The target is the Stress-response A/B barrel domain-containing protein from Agaricomycetes.

Target sequence: MSTTSADPAISRFLGFKFKEGTTDEQKANAVKGLFKLYEDLARYVNQGPVGGKSLAQGPSRRFDYMFTVEFKNAAARDAFSASPEHEGGKTRLAPIVEDVLAYDYVKEEYGF

Starting nanobody, numbered sequentially along the chain: EVQLVESGGGLVQAGGSLRLSCVASGITDDDFVGAWYRQPPGNERDWVATINKSGTDYADSVKGRFTVSRDNAKNTLYLQMNSLEPEDTATYYCWDNKNKIWGQGTLVTVSS

The predicted pose of the binder on its target:
Amino acid sequence: MSTTSADPAISRFLGFKFKEGTTDEQKANAVKGLFKLYEDLARYVNQGPVGGKSLAQGPSRRFDYMFTVEFKNAAARDAFSASPEHEGGKTRLAPIVEDVLAYDYVKEEYGF
Amino acid sequence: EVQLVESGGGLVQAGGSLRLSCVASGITDDDFVGAWYRQPPGNERDWVATINKSGTDYADSVKGRFTVSRDNAKNTLYLQMNSLEPEDTATYYCWDNKNKIWGQGTLVTVSS
């Protein structure tokens, strides 16, 4: 019934909504910056970012780009968030980003 | 006003040791995240070591030679550097995540 990992990897679902008027070049540069951030902090990361531009249409479209990442464990996720590289990334995105979604979870296996 | 002050840098021969200190307000509890970075002459600032509630972590180039520690009573972060090599020559900076600040740096020069 119960299965637990003492130190499980942490998955993150990440979404970005850009402010109205943000150019395609600005969005591309923001995505490039995101990849650079994860490269610089690769020591904390098992996988990602993997993702791209949203295919959502109509009123259900809330975010422009979506990515998944996996951190090595909770300590790695916390150290990633506490880094000067992460702080610099937030500062660079602030002028063009309207909203950010970040949900963390532990992958579960369902016996179906 | 919060400031970080690094000290302990200097000139040392290869194979020698130095202990760097970083004094800051706000390093007072088990949740704090502190880190050491270094900037070799003409290069970007590189990660060296991190300490947080989950433990310590080190760049591959310094593992086994450097030890990061803290003394919360003195609000001080330390970096013990042993078996120093000429490629360890750099200005060493501390980072305090609570206050989102860098210190001014302390120069370490390792001669052959």
């Amino acid at each position: 019934m119960s299965t637990t990992s003492a130190d499980p990897a942490i998955s993150r679902f990440l979404g970005f909504k850009f402010k109205e008027g943000t150019t395609d070049e600005q969005k591309a540069n923001a995505v490039k910056g995101l990849f650079k951030l994860y490269e610089d902090l690769a020591r904390y990361v098992n996988q990602g970012p993997v993702g791209g531009k949203s295919l959502a249409q109509g009123p259900s479209r809330r975010f422009d780009y979506m990515f998944t990442v996996e951190f090595k464990n909770a300590a790695a996720r916390d150290a990633f968030s506490a880094s000067p590289e992460h702080e610099g990334g937030k500062t660079r995105l602030a002028p063009i980003v309207e909203d950010v979604l970040a949900y963390d979870y532990v992958k579960e296996e369902y016996g179906f | 006003e919060v400031q970080l002050v690094e000290s302990g840098g200097g000139l040392v021969q290869a194979g020698g040791s130095l202990r760097l200190s970083c004094v800051a307000s706000g390093i007072t509890d088990d949740d704090f995240v502190g880190a050491w970075y270094r900037q070799p002459p003409g290069n970007e600032r590189d990660w060296v070591a991190t300490i947080n509630k989950s433990g310590t972590d080190y760049a591959d180039s310094v593992k086994g030679r450097f030890t990061v520690s803290r003394d919360n009573a003195k609000n001080t972060l330390y970096l013990q550097m042993n078996s120093l090599e000429p490629e360890d020559t750099a200005t060493y900076y501390c980072w305090d995540n609570k206050n989102k600040i860098w210190g001014q740096g302390t120069l370490v020069t390792v001669s052959s």

The structures here are computed, so every effect on binding is a prediction rather than a measurement.

## Step 1: D57Y and N97S

The starting nanobody is the first template, the design to be edited. Its D57, in CDR2, grazes target Y44, while N97, in CDR3, rests against target A82. With D57Y and N97S, the modelled interaction gets much weaker, and the template stays. No reliable binding pose emerges, so contacts cannot show which edit is responsible.

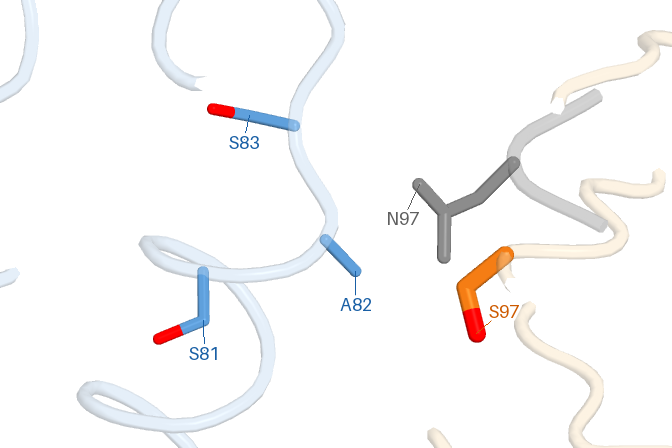
N97S near target S81, A82 and S83, with the old side chain gray, the new one orange and target residues blue. Only one of the repeated predictions is pictured each time, with dashes for its possible hydrogen bonds; only those that persist from model to model count as bonds in the text.

## Step 2: N52T and D57E

In CDR2, N52T replaces a residue lightly touching target A75 and A79, and D57E lengthens the acid beside target Y44. The predicted effect is strongly negative, and both are dropped. The variant cannot be placed with confidence, leaving the cause open.

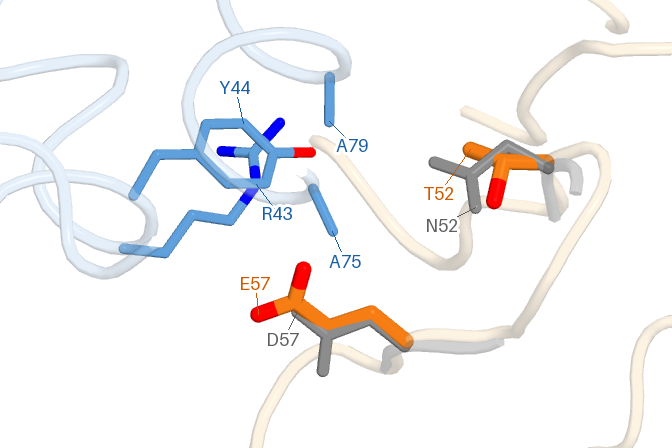
N52T and D57E laid onto the template's pose, near target R43, Y44, A75 and A79.

## Step 3: T50W and K100N

T50W enlarges a CDR2 residue that brushes target Y44, while K100N removes the CDR3 lysine that forms a salt bridge with target E87. This is a far poorer predicted binder and is discarded. Its pose is uncertain, but crowding by tryptophan and loss of the charge pair are both plausible causes.

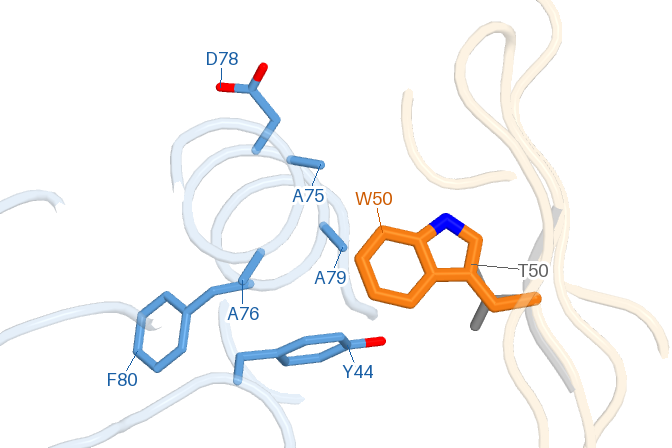
T50W on the template's pose, among target Y44, A75, D78 and A79.

## Step 4: T50S and N97D

T50S trims a methyl group near target Y44, and N97D puts a charge on the residue lying against target A82. The pair is far inferior by the score and is not kept. There is no dependable pose, though a carboxylate may be poorly suited to the nonpolar surface of an alanine.

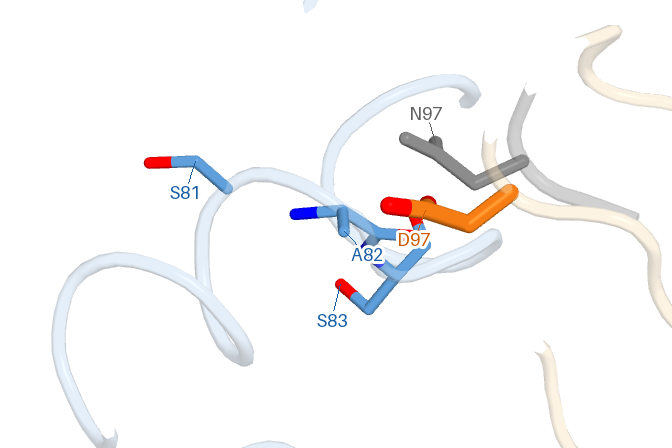
N97D on the template's pose, beside target S81, A82 and S83.

## Step 5: N97T

N97T alone exchanges the amide against target A82 for a branched side chain bearing a hydroxyl and a methyl group. The modelled interaction gets stronger, and this design becomes the template. T97 keeps the A82 contact, and its compact, partly nonpolar shape probably suits alanine better. Binder K100 also now lies near target K90, a meeting of like charges that does not explain the gain.

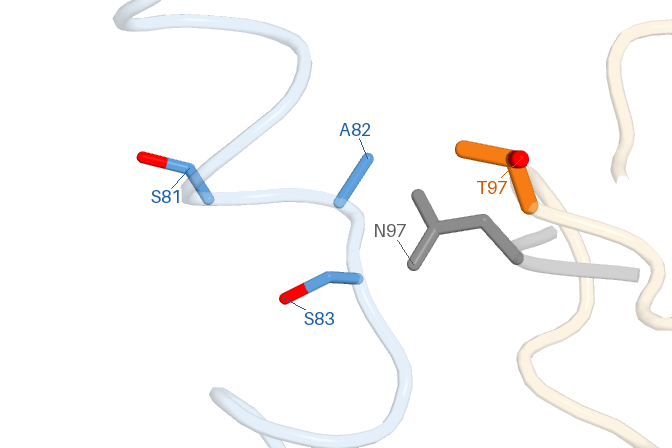
N97T beside target S81, A82 and S83.

## Step 6: W95L and T97W

W95L and T97W shift a tryptophan along CDR3. In the template, W95 hydrogen-bonds to the backbone of target A82 and lies against S83, P84 and E87, while binder T97 touches A82. The predicted effect is negative, so the template stands.

The nanobody adopts a different pose. W97 hydrogen-bonds to target Y44 and contacts A79, A82, S83 and P84, but L95 only skims target P84. Leucine lacks the indole's broad face and NH donor, and the new contacts apparently do not repay that loss.

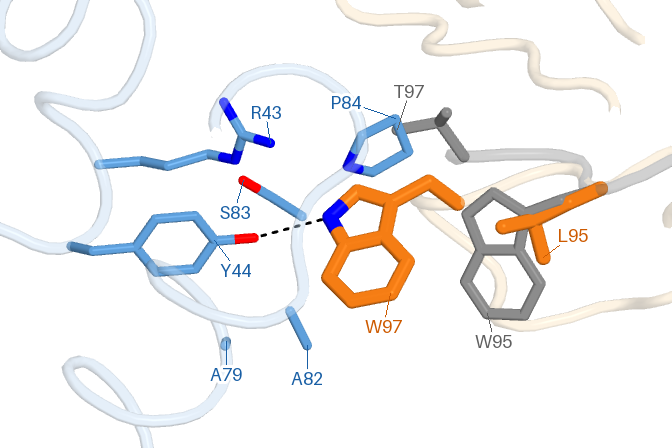
T97W and W95L near target Y44, A79, A82 and P84, with the old binder laid onto the new pose.

## Step 7: S54V and K100R

S54V alters a CDR2 serine just touching target A75, and K100R changes the salt-bridge partner of target E87. The result is a much poorer predicted binder, and neither edit is retained. V54 finds no stable contact. R100 keeps the bridge, stays near target K90 and adds contact with A82, so the contacts do not account for so large a drop.

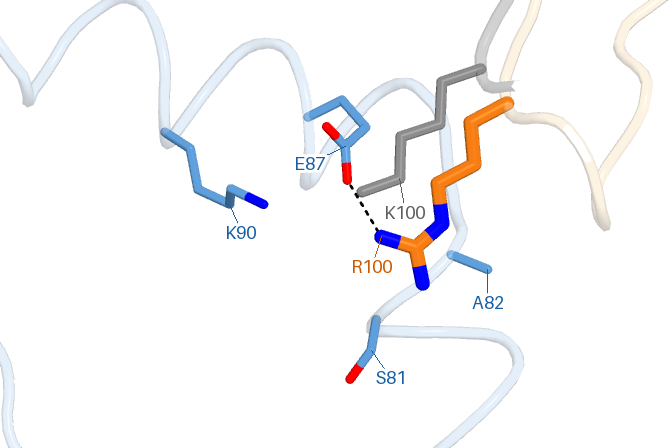
K100R among target S81, A82, E87 and K90.

## Step 8: T50H and K100R

K100R, opposite target E87, now accompanies T50H, at the edge of target Y44. By the score this variant is inferior, and it is set aside. H50 lies against Y44 and hydrogen-bonds to it, and R100 behaves as before. Arginine is common to both setbacks and may fit less well than lysine, although it is not tested alone. Added contacts evidently do not guarantee a better prediction.

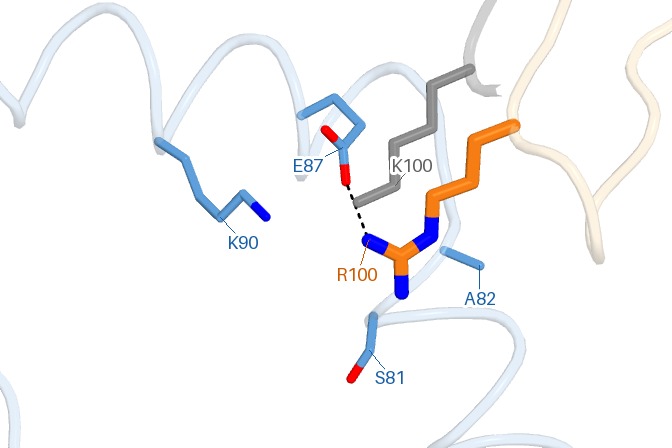
K100R with target A82, E87 and K90.

## Step 9: D29I and N99A

D29I in CDR1 and N99A in CDR3 replace polar residues that have no lasting contact with the target. The modelled interaction gets weaker, leaving the template unchanged. Neither new residue engages the target, so any explanation is indirect, perhaps a change in loop shape.

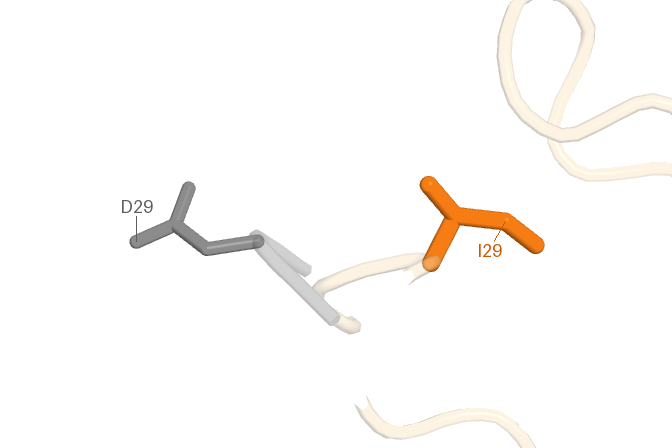
D29I, with the old binder laid onto the new pose and no target residue close enough to draw.

## Step 10: N52I and K100I

N52I and K100I put isoleucine in place of an asparagine grazing target A79 and the lysine paired with target E87. The predicted effect is strongly negative, and both are rejected. No trustworthy pose results. Isoleucine cannot form a salt bridge, so loss of the charge pair may contribute, as in step 3.

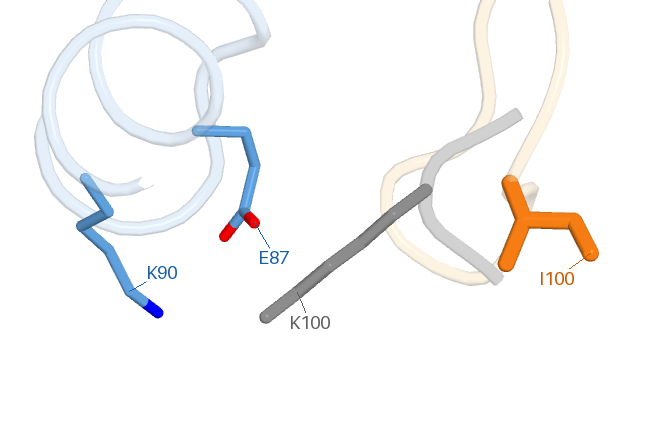
K100I on the template's pose, near target E87 and K90.

## Step 11: S54V and W95Y

S54V, beside target A75, is combined with W95Y, which changes the ring that spans target S83, P84 and E87 and bonds to the A82 backbone. The variant is far inferior by the score and is dropped. Its placement is uncertain, but tyrosine may be unable to match both the coverage and the hydrogen-bond geometry of tryptophan.

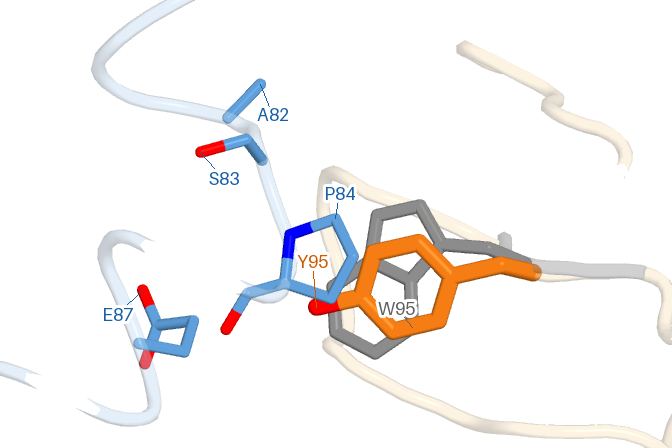
W95Y on the template's pose, against target A82, S83, P84 and E87.

## Step 12: S54M and W95Y

S54M offers target A75 a longer, flexible neighbor, while W95Y again replaces the indole over target P84. The modelled interaction becomes much weaker, and the template holds. Once more there is no reliable pose. Every variant lacking W95 has lost ground, which suggests that it matters, though each carries a second edit.

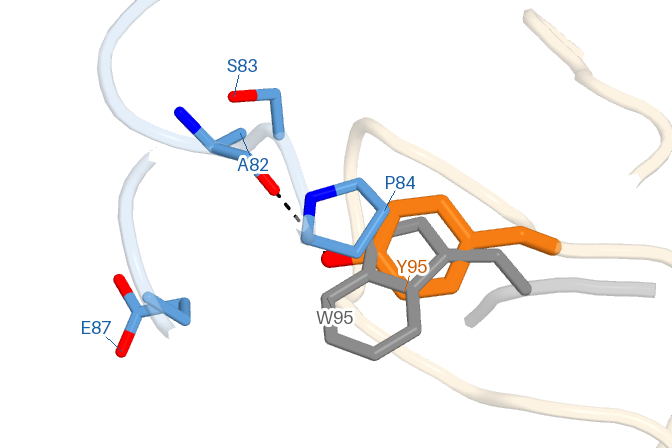
W95Y with target A82, S83, P84 and E87.

## Step 13: S54Y and D57L

S54Y puts an aromatic ring where serine brushes target A75, and D57L replaces an aspartate that has no steady contact in this template. This is a better predicted binder, and both edits carry forward.

Y54 lies against target A74, A75 and D78, and L57 against target Y44 and A75. Elsewhere, binder Y37 gains a hydrogen bond to target R43, and binder N52 bonds to target D78 and the A75 backbone. The new side chains probably help by covering a largely nonpolar helical surface, but their shares cannot be separated.

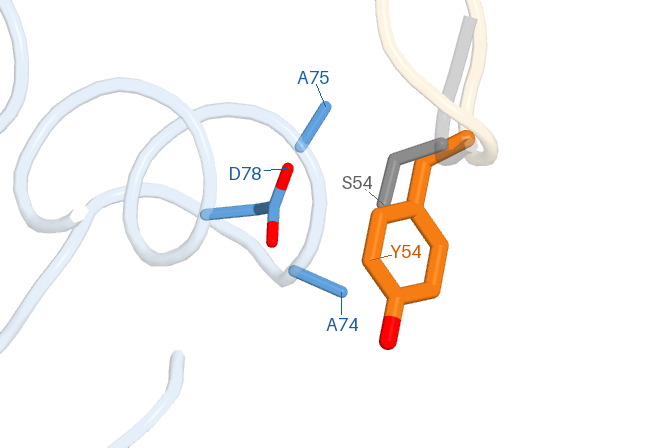
S54Y near target A74, A75 and D78, with the old binder laid onto the new pose.

## Step 14: N52T and T56I

N52T replaces the asparagine now hydrogen-bonded to target A75 and D78, and T56I alters a CDR2 residue without a stable target contact. The predicted effect is positive, making this the template.

T52 sits against A75 and D78 without those hydrogen bonds, and binder Y37 loses its bond to target R43. However, binder V33 now reaches target D78, and binder T50 reaches target A79. I56 remains unengaged. Closer packing may outweigh the lost bonds, though either edit could be responsible. N52T also appeared in step 2, so its companion edit or its surroundings seem to matter.

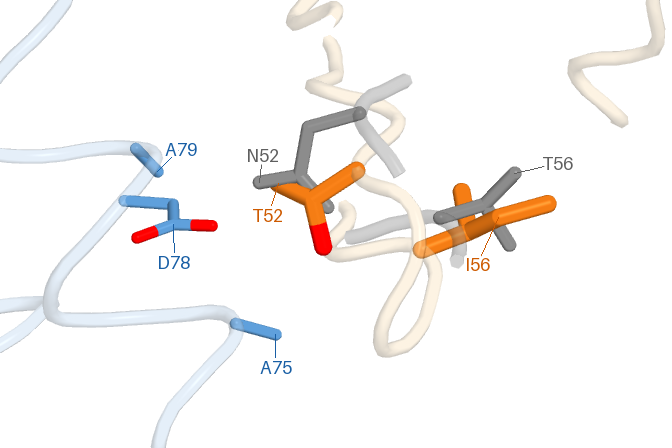
N52T and T56I with target A75, D78 and A79.

## Step 15: G34M and T97S

G34M adds a side chain at a CDR1 position with no persistent target contact, while T97S trims the residue against target A82. The pair is superior by the score and enters the template. S97 retains A82, binder T52 gains contact with target A79, and M34 has no steady partner on the target. Methionine might support the loops from within the nanobody, but neither edit is isolated. Serine is tolerated here, which casts some suspicion on D57Y in step 1.

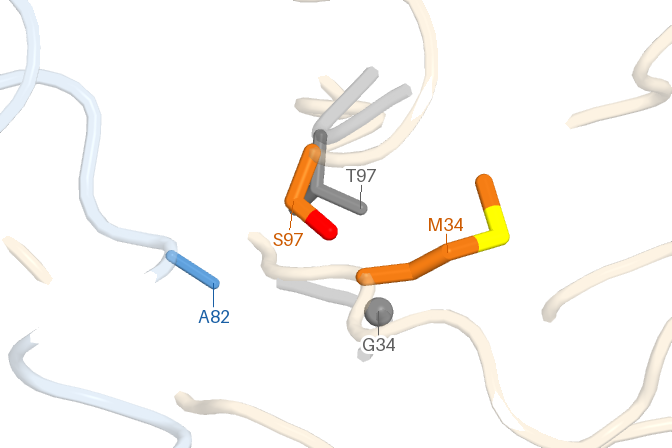
T97S and G34M with target A82.

## Step 16: V33H and T52L

V33H replaces a CDR1 valine touching target D78 and A82, and T52L enlarges the residue against target A75, D78 and A79. The modelled interaction gets weaker, so neither is adopted.

L52 keeps the same partners, but H33 retains only A82. Binder W47 loses its packing and hydrogen bond with target Y44, and binder T50 loses target A79, although binder W95 regains contact with target E87. The larger side chains may push neighboring parts of the interface apart.

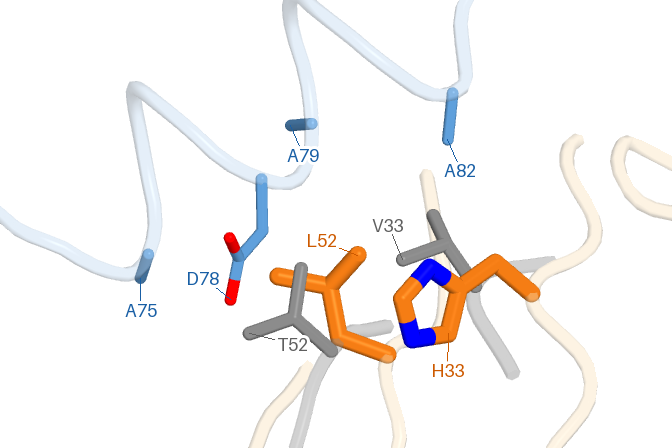
T52L and V33H near target A75, D78, A79 and A82.

## What the target favors

The best design is that of step 15, carrying G34M, N52T, S54Y, T56I, D57L and N97S. It is a far better predicted binder than the starting nanobody, and its interface is modelled with confidence.

Final sequence: EVQLVESGGGLVQAGGSLRLSCVASGITDDDFVMAWYRQPPGNERDWVATITKYGILYADSVKGRFTVSRDNAKNTLYLQMNSLEPEDTATYYCWDSKNKIWGQGTLVTVSS

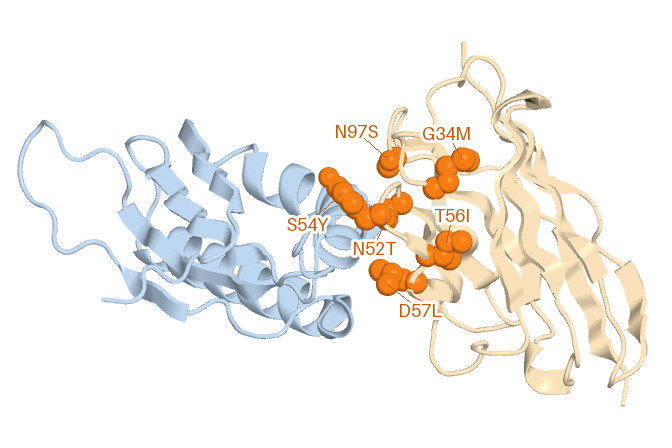
The final complex, with the target pale blue, the binder pale orange and side chains that differ from the start as orange spheres.

The predictions favor close packing along the target's alanine-rich helical surface. Compact binder residues at 33, 50, 52 and 97 fit against target A75, D78, A79 and A82. Beside them, an aromatic Y54 and an aliphatic L57, introduced together, cover target A74, A75, D78 and Y44.

Aromatic residues carry much of the remaining interface. Binder W95 bonds to the target A82 backbone and joins framework Y37 and W102 around target P84. Y37 also hydrogen-bonds to target E85, and framework W47 meets target R43 and Y44, though these framework positions are not varied. Binder K100 supplies the positive charge for target E87.

The predictions argue against replacing binder W95 or K100, adding bulk at 33, 50, 52 or 97, or placing an acid at 97. Because these warnings come from paired edits, each is an inference about its position. Overall, the models favor a snug fit over extra hydrogen bonds for their own sake.